Client: A tyrosine on a helix of my target, a DUF600 family protein from Alphaproteobacteria, sits where the nanobody's CDR2 and CDR3 meet.

The target is: MSEADPHLTIARQLAQAAPAGWQKLWTEGEVGDGYSDLLFAYASPDKDRNYFVPSYEQNETIHAELAKLRDRMQQQGRAKWKHFVFTLQPDGKFNLHVDYDD

The starting nanobody is: EVQLVESGGGLVQPGGSLTLSCAASGFTFSSYGMAWYRQAPGKKRELVAGIGIGGWRLYMDSVKGRFTISRDNAKNSVYLQMNSLRAEDTAVYYCATLSPNIPYLVNPAEADLWGQGTLVTVSS

Folding the sequences together gives this model.
Amino acid sequence: MSEADPHLTIARQLAQAAPAGWQKLWTEGEVGDGYSDLLFAYASPDKDRNYFVPSYEQNETIHAELAKLRDRMQQQGRAKWKHFVFTLQPDGKFNLHVDYDD
Amino acid sequence: EVQLVESGGGLVQPGGSLTLSCAASGFTFSSYGMAWYRQAPGKKRELVAGIGIGGWRLYMDSVKGRFTISRDNAKNSVYLQMNSLRAEDTAVYYCATLSPNIPYLVNPAEADLWGQGTLVTVSS
Repeated sequence: MSEADPHLTIARQLAQAAPAGWQKLWTEGEVGDGYSDLLFAYASPDKDRNYFVPSYEQNETIHAELAKLRDRMQQQGRAKWKHFVFTLQPDGKFNLHVDYDD
Repeated sequence: EVQLVESGGGLVQPGGSLTLSCAASGFTFSSYGMAWYRQAPGKKRELVAGIGIGGWRLYMDSVKGRFTISRDNAKNSVYLQMNSLRAEDTAVYYCATLSPNIPYLVNPAEADLWGQGTLVTVSS
């Protein structure tokens, strides 16, 4: 039995939290041991960056799934990433970009 | 008795720093998310930063990079480190508990418990 894919869970939570009309949707920030610093934004036809705030439970879920992805990448022998950008397109395509020092 | 007591406010020059503290008592602090809100004269109370029991931290864009929220469950306290203060940060700052049932962090009417606030004034 496979576990639910954390990427899909994050994408679903972002899509549910974002205001209508977004053309690109993302969360970005830092993930470390026992914490995450999160920011949420979307692009609309009128403005390239509009901030929004998910619910308490959506923040908890997104935090937990990002932590899972970080842990899994470490278990696969990858270096610990710290900074991330998770992007979602309206067609459902998503991308997780990570880096280790900025 | 269930209480939240803010402290650490004061008068500071632009560019300065302050650390706000919020001491909690009378409930299981580690089971609740916490947030800082602020209310400037003539404005509605607004979210500044939140911290969840799972460890997420969220900041409004106006304070991102300048403010840091943290908590110490052993001391039943939540903190707000404020750096690079600006005149527009002048407000009464309130800490509040967030229950798992609060659907919208930006709506202060949904916070469960409030302190009395601590005044921060940023002025030359």

Consultant: That is target Y56. CDR3 leans against it, while CDR2 reaches along its helix and pairs with a neighboring target strand. All structures here are computed, and the binding outcomes are drawn from them without any measurement. Numbering is sequential along each chain and follows no antibody scheme.

Client: With the start as the running best, what does R57→S/P103→M do to the binder?

Consultant: It is predicted to weaken binding greatly. Binder R57, in CDR2, pairs its backbone with target S36 and L38 and forms a salt bridge with D37, whereas binder P103, in CDR3, only grazes target S55. The mutant cannot be placed reliably, and either swap could be responsible.

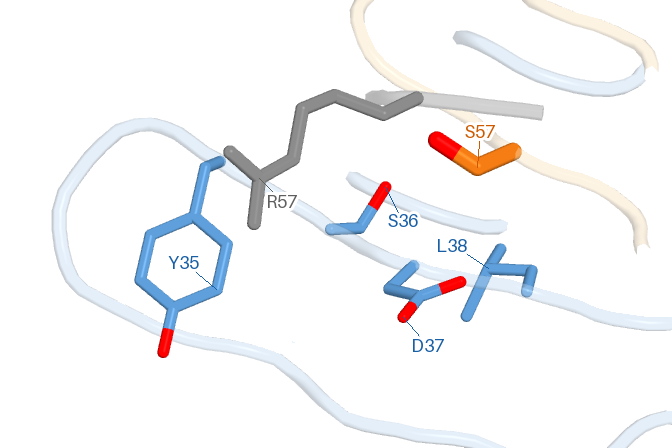
R57→S, with the old side chain gray, the new one orange, and target Y35, S36, D37 and L38 blue. Only one of the repeated predictions is pictured each time, with dashes for its possible hydrogen bonds; the discussion ignores those that don't recur across predictions.

Client: And R57→G alone?

Consultant: The calculation strongly disfavors it, and finds no dependable bound arrangement. Glycine, like serine, offers target D37 no positive charge, and its flexibility may also loosen the strand pairing.

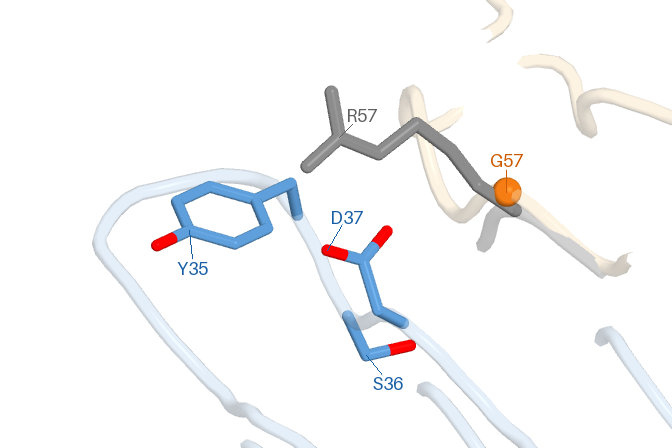
R57→G overlaid on the earlier pose, beside target Y35, S36 and D37.

Client: What about G55→Q, also in CDR2?

Consultant: It is predicted to impair binding. Binder G55 makes a backbone hydrogen bond with target S36, and with glutamine the docking becomes uncertain. The turn may need glycine's small size or its freedom of backbone angles.

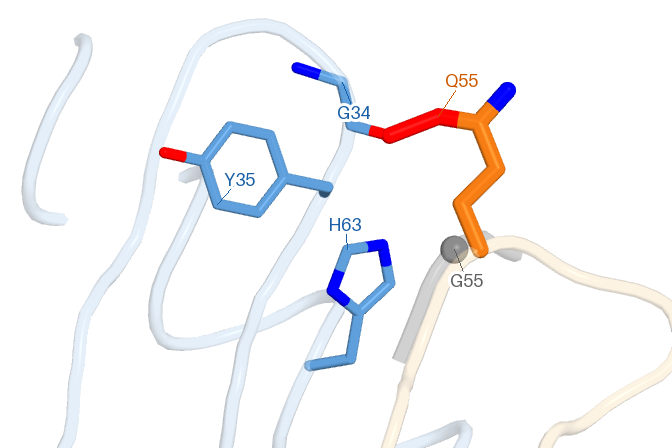
G55→Q near target G34, Y35 and H63.

Client: How does W56→T fare?

Consultant: Binding is predicted to weaken sharply. Binder W56 lies against target Y56, N59, E60 and H63 and hydrogen bonds to E60. Threonine is probably too small to cover that helical face, and no convincing complex emerges.

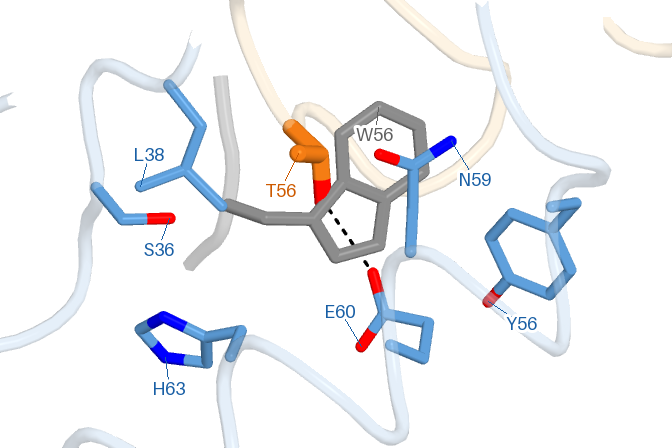
W56→T among target S36, L38, Y56, N59, E60 and H63.

Client: And its neighbor, L58→S?

Consultant: Predicted binding is about unchanged. The leucine rests on target F40 and V53, while serine merely brushes L38, F40 and N59. Gains elsewhere may compensate: binder Y59 pairs with the backbone of target L38, and binder M60 and D61 settle against target Y51 and R49, respectively. The swap is not kept.

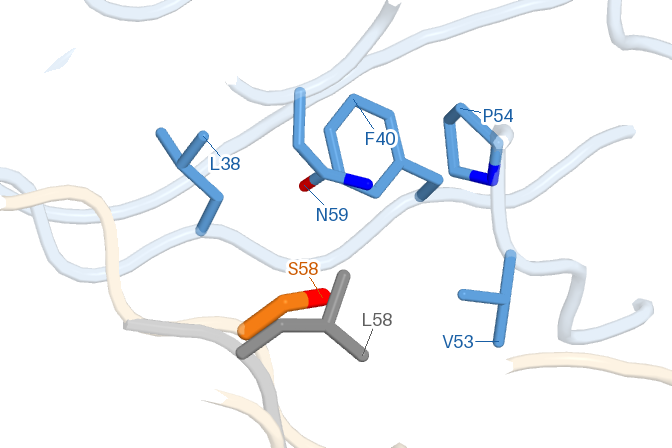
L58→S with target L38, F40, V53, P54 and N59.

Client: What comes of G55→T/P100→Y?

Consultant: The pair is heavily disfavored by the calculation. Beforehand, binder G55 bonds to target S36, and binder P100, in CDR3, skims target Y56 and E57. Afterward there is no trustworthy placement. A branched threonine may strain the turn, though the tyrosine could contribute too.

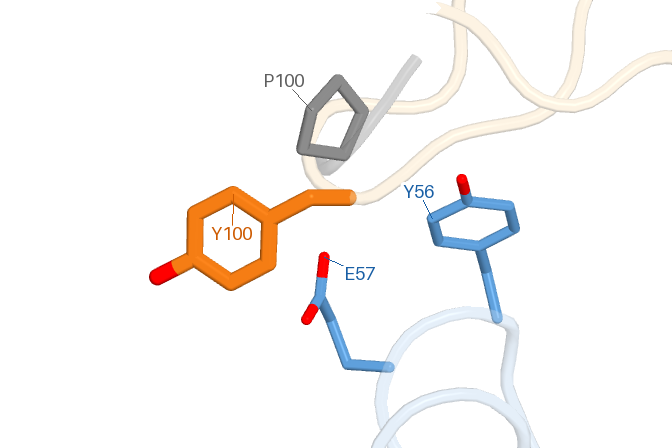
P100→Y superimposed on the earlier pose, near target Y56 and E57.

Client: What happens with I53→S in CDR2?

Consultant: The prediction hardly moves, so isoleucine stays. The backbone of binder I53 hydrogen bonds to target Y56 and E60. Serine loses the E60 bond but keeps the one to Y56 and adds a side-chain bond there, while binder R57 closes against target D37. It looks like an even trade.

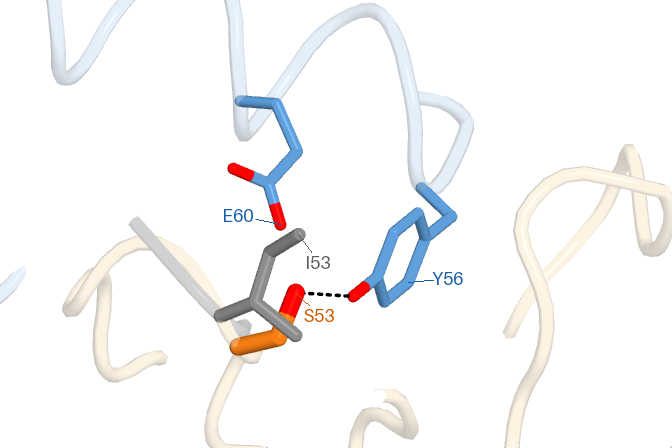
I53→S beside target Y56 and E60.

Client: And G54→Y?

Consultant: It is roughly neutral in the calculation and is not carried forward. Binder G54 bonds through its backbone to target E60 and H63, and tyrosine retains only the H63 bond. There seems to be room for a large side chain, but no reward for bulk alone.

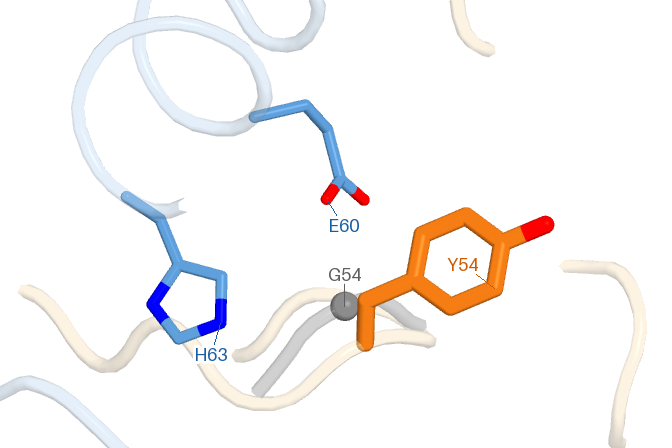
G54→Y next to target E60 and H63.

Client: In CDR3, what about L98→Q/L105→F?

Consultant: This mutant is predicted to impair binding severely. Both leucines press on target Y56, and binder L105 also covers target V53 and S55. The new residues yield no reliable complex. Glutamine may be too polar or phenylalanine too bulky, but their effects cannot be separated.

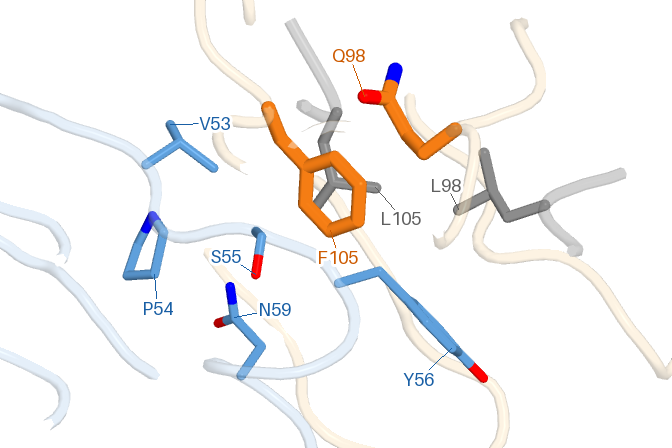
L98→Q/L105→F with target V53, P54, S55, Y56 and N59.

Client: How does G54→S compare?

Consultant: It is predicted to improve binding and becomes the running best. Serine keeps the backbone bond to target H63 and reaches E60 with its side chain, where glycine uses its backbone. A short polar donor plausibly suits that carboxylate better than glycine or the much longer tyrosine.

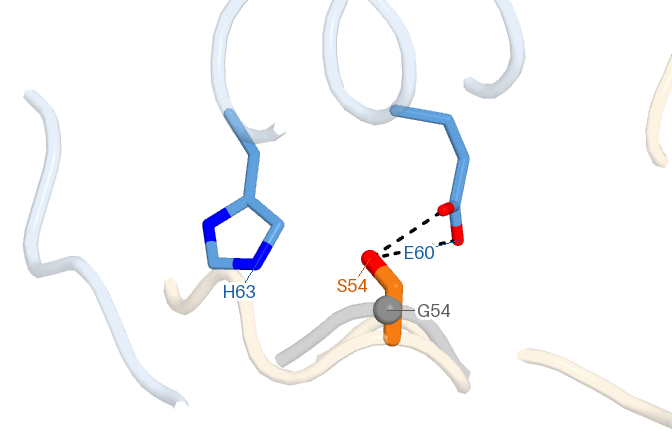
G54→S facing target E60 and H63.

Client: With S54 in the binder, what does G55→A/N101→G do?

Consultant: It is predicted to weaken binding. Alanine preserves the backbone bond to target S36. In CDR3, binder N101 has no persistent contact, and its replacement just brushes target E57. These contacts do not explain the decline.

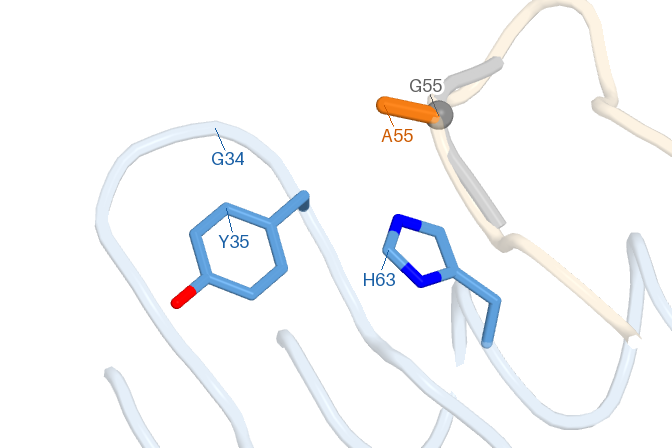
G55→A near target G34, Y35 and H63.

Client: And G52→D/G55→A?

Consultant: That is strongly disfavored by the calculation. Binder G52 lightly touches target Y56 and E60, and binder G55 bonds to target S36, but the mutant has no clear binding mode. Aspartate could crowd the site or repel target E60, although alanine may share the blame.

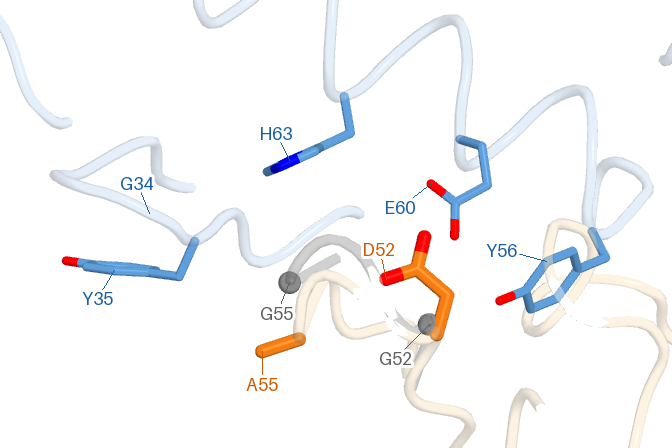
G52→D/G55→A laid over the earlier pose, with target G34, Y35, Y56, E60 and H63.

Client: What about P103→K/V106→G in CDR3?

Consultant: Together they are predicted to strengthen binding, and both join the running best. Lysine grazes target P54 as well as the S55 that proline touches, and glycine gives up most of valine's contact with target V53.

Elsewhere, binder Y59 and I102 gain backbone bonds to target L38 and Y56, respectively, and binder D61 gains a salt bridge to target R49. In exchange, binder I53 loses its bond to target E60, and binder L58 and P100 ease off target V53 and E57. The loop may be freer to reseat, but neither swap can be credited alone.

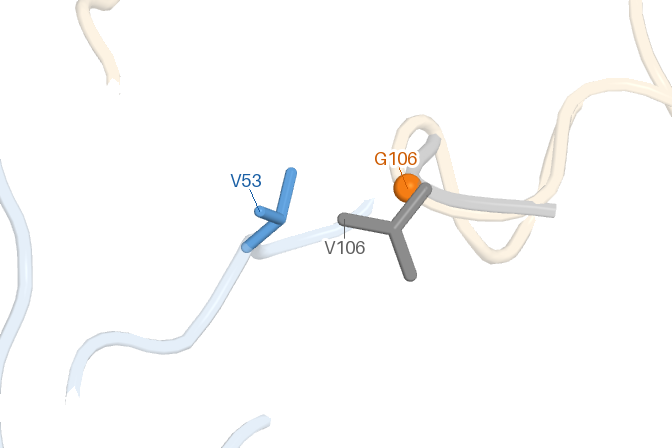
V106→G beside target V53.

Client: On that background, how does G55→H/W56→H do?

Consultant: It is predicted to impair binding greatly. The running best bonds to target S36 through its glycine and covers the target helix with its tryptophan, while the mutant cannot be docked with confidence. Crowding the turn and shrinking the aromatic ring could both hurt, consistent with the single swaps at these positions.

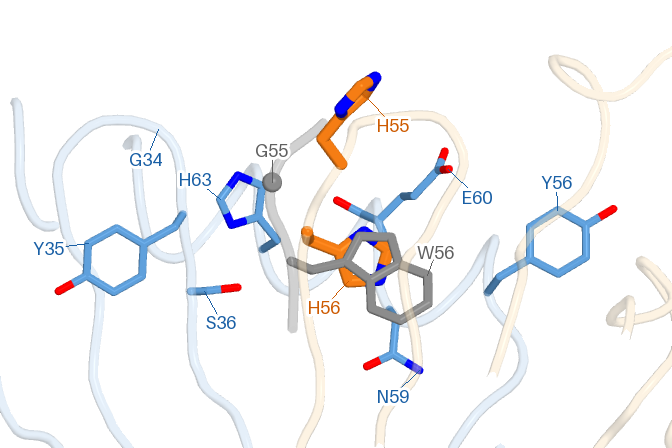
G55→H/W56→H among target G34, Y35, S36, Y56, N59, E60 and H63.

Client: And P100→R?

Consultant: Predicted binding stays about level, so proline remains. Arginine turns glancing contacts into close packing with target Y56 and a salt bridge to E57. The cost of ordering and desolvating a long charged side chain may cancel those gains.

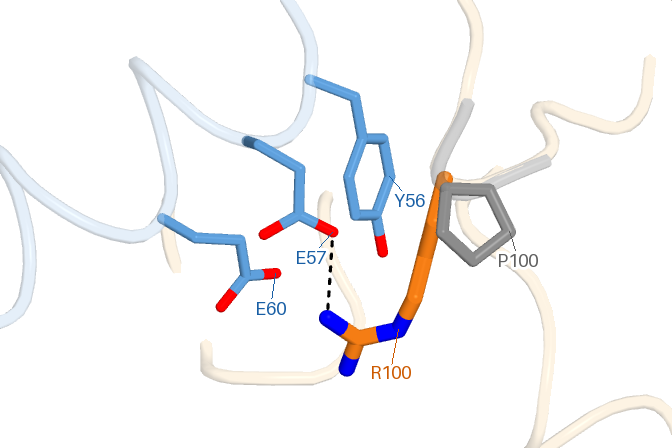
P100→R with target Y56, E57 and E60.

Client: What does S54→N/Y104→N give?

Consultant: It is predicted to improve binding greatly, making this mutant the running best. Binder N54 keeps serine's hydrogen bonds to target E60 and H63 and also nestles against E60. In CDR3, binder Y104 rests on target V53, whereas asparagine only skims V53, P54 and S55. A snugger fit at E60 may help, as may removing the ring, but neither swap is tested alone.

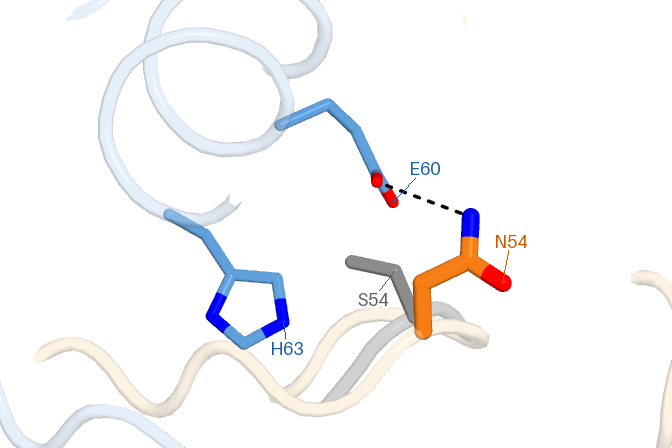
S54→N beside target E60 and H63.

Client: How about S99→V in CDR3?

Consultant: The calculation sees little difference, and serine is retained. Either residue makes only faint contact with target Y56, so valine's added hydrophobic surface probably goes unused.

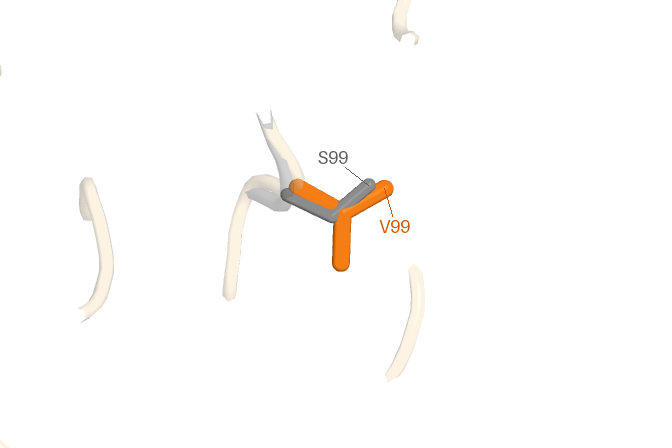
S99→V, with no target residue near enough to draw.

Client: And G33→M, in CDR1?

Consultant: Binding is predicted to weaken drastically. Methionine presses on target Y56, which glycine scarcely reaches, and binder L105 gains contact with target V53. However, binder L98 loses its packing against that tyrosine, and binder I102 loses its backbone bond to it. The new side chain appears to displace more useful CDR3 contacts.

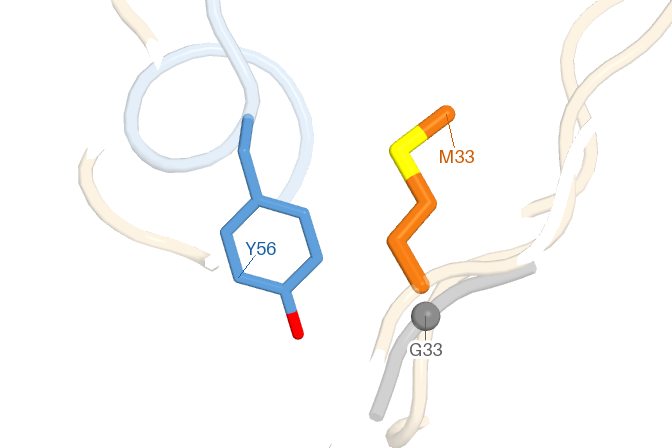
G33→M next to target Y56.

Client: Which design is best overall?

Consultant: The one carrying G54→N/P103→K/Y104→N/V106→G. It is predicted to bind far better than the start, and its interface is modelled with confidence.

Its sequence is: EVQLVESGGGLVQPGGSLTLSCAASGFTFSSYGMAWYRQAPGKKRELVAGIGINGWRLYMDSVKGRFTISRDNAKNSVYLQMNSLRAEDTAVYYCATLSPNIKNLGNPAEADLWGQGTLVTVSS

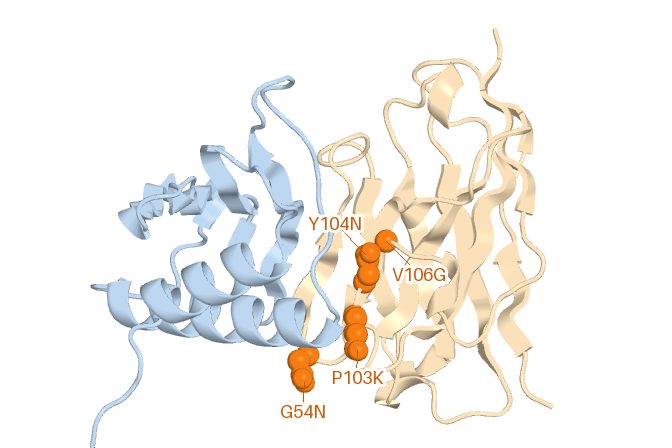
The whole final complex, with the target pale blue, the binder pale orange, and side chains that differ from the start as orange spheres.

Client: So what does this target want from a binder?

Consultant: The predictions favor a CDR2 that grips both strand and helix. On the strand, binder G55, R57 and Y59 pair with the target backbone at S36 and L38, with glycine preferred at 55 and a positive side chain at 57 for target D37. On the helix, they favor the broad ring of binder W56 and a short hydrogen-bonding side chain at 54, serine or asparagine, for target E60.

Around target Y56, the favored design keeps aliphatic side chains at binder L98 and L105, plus a backbone bond from I102. Its framework adds hydrophobic L47 and M60 against target V53, and an acidic D61 for target R49. Binder K103, N104 and G106 are supported only as parts of paired swaps.

The predictions argue against adding a side chain at binder 55, shrinking W56, stripping R57 or putting bulk at 33. They also caution, from paired swaps only, against an acid at 52 or replacing both CDR3 leucines at 98 and 105. An extra contact seems worth little if it dislodges those already holding target Y56.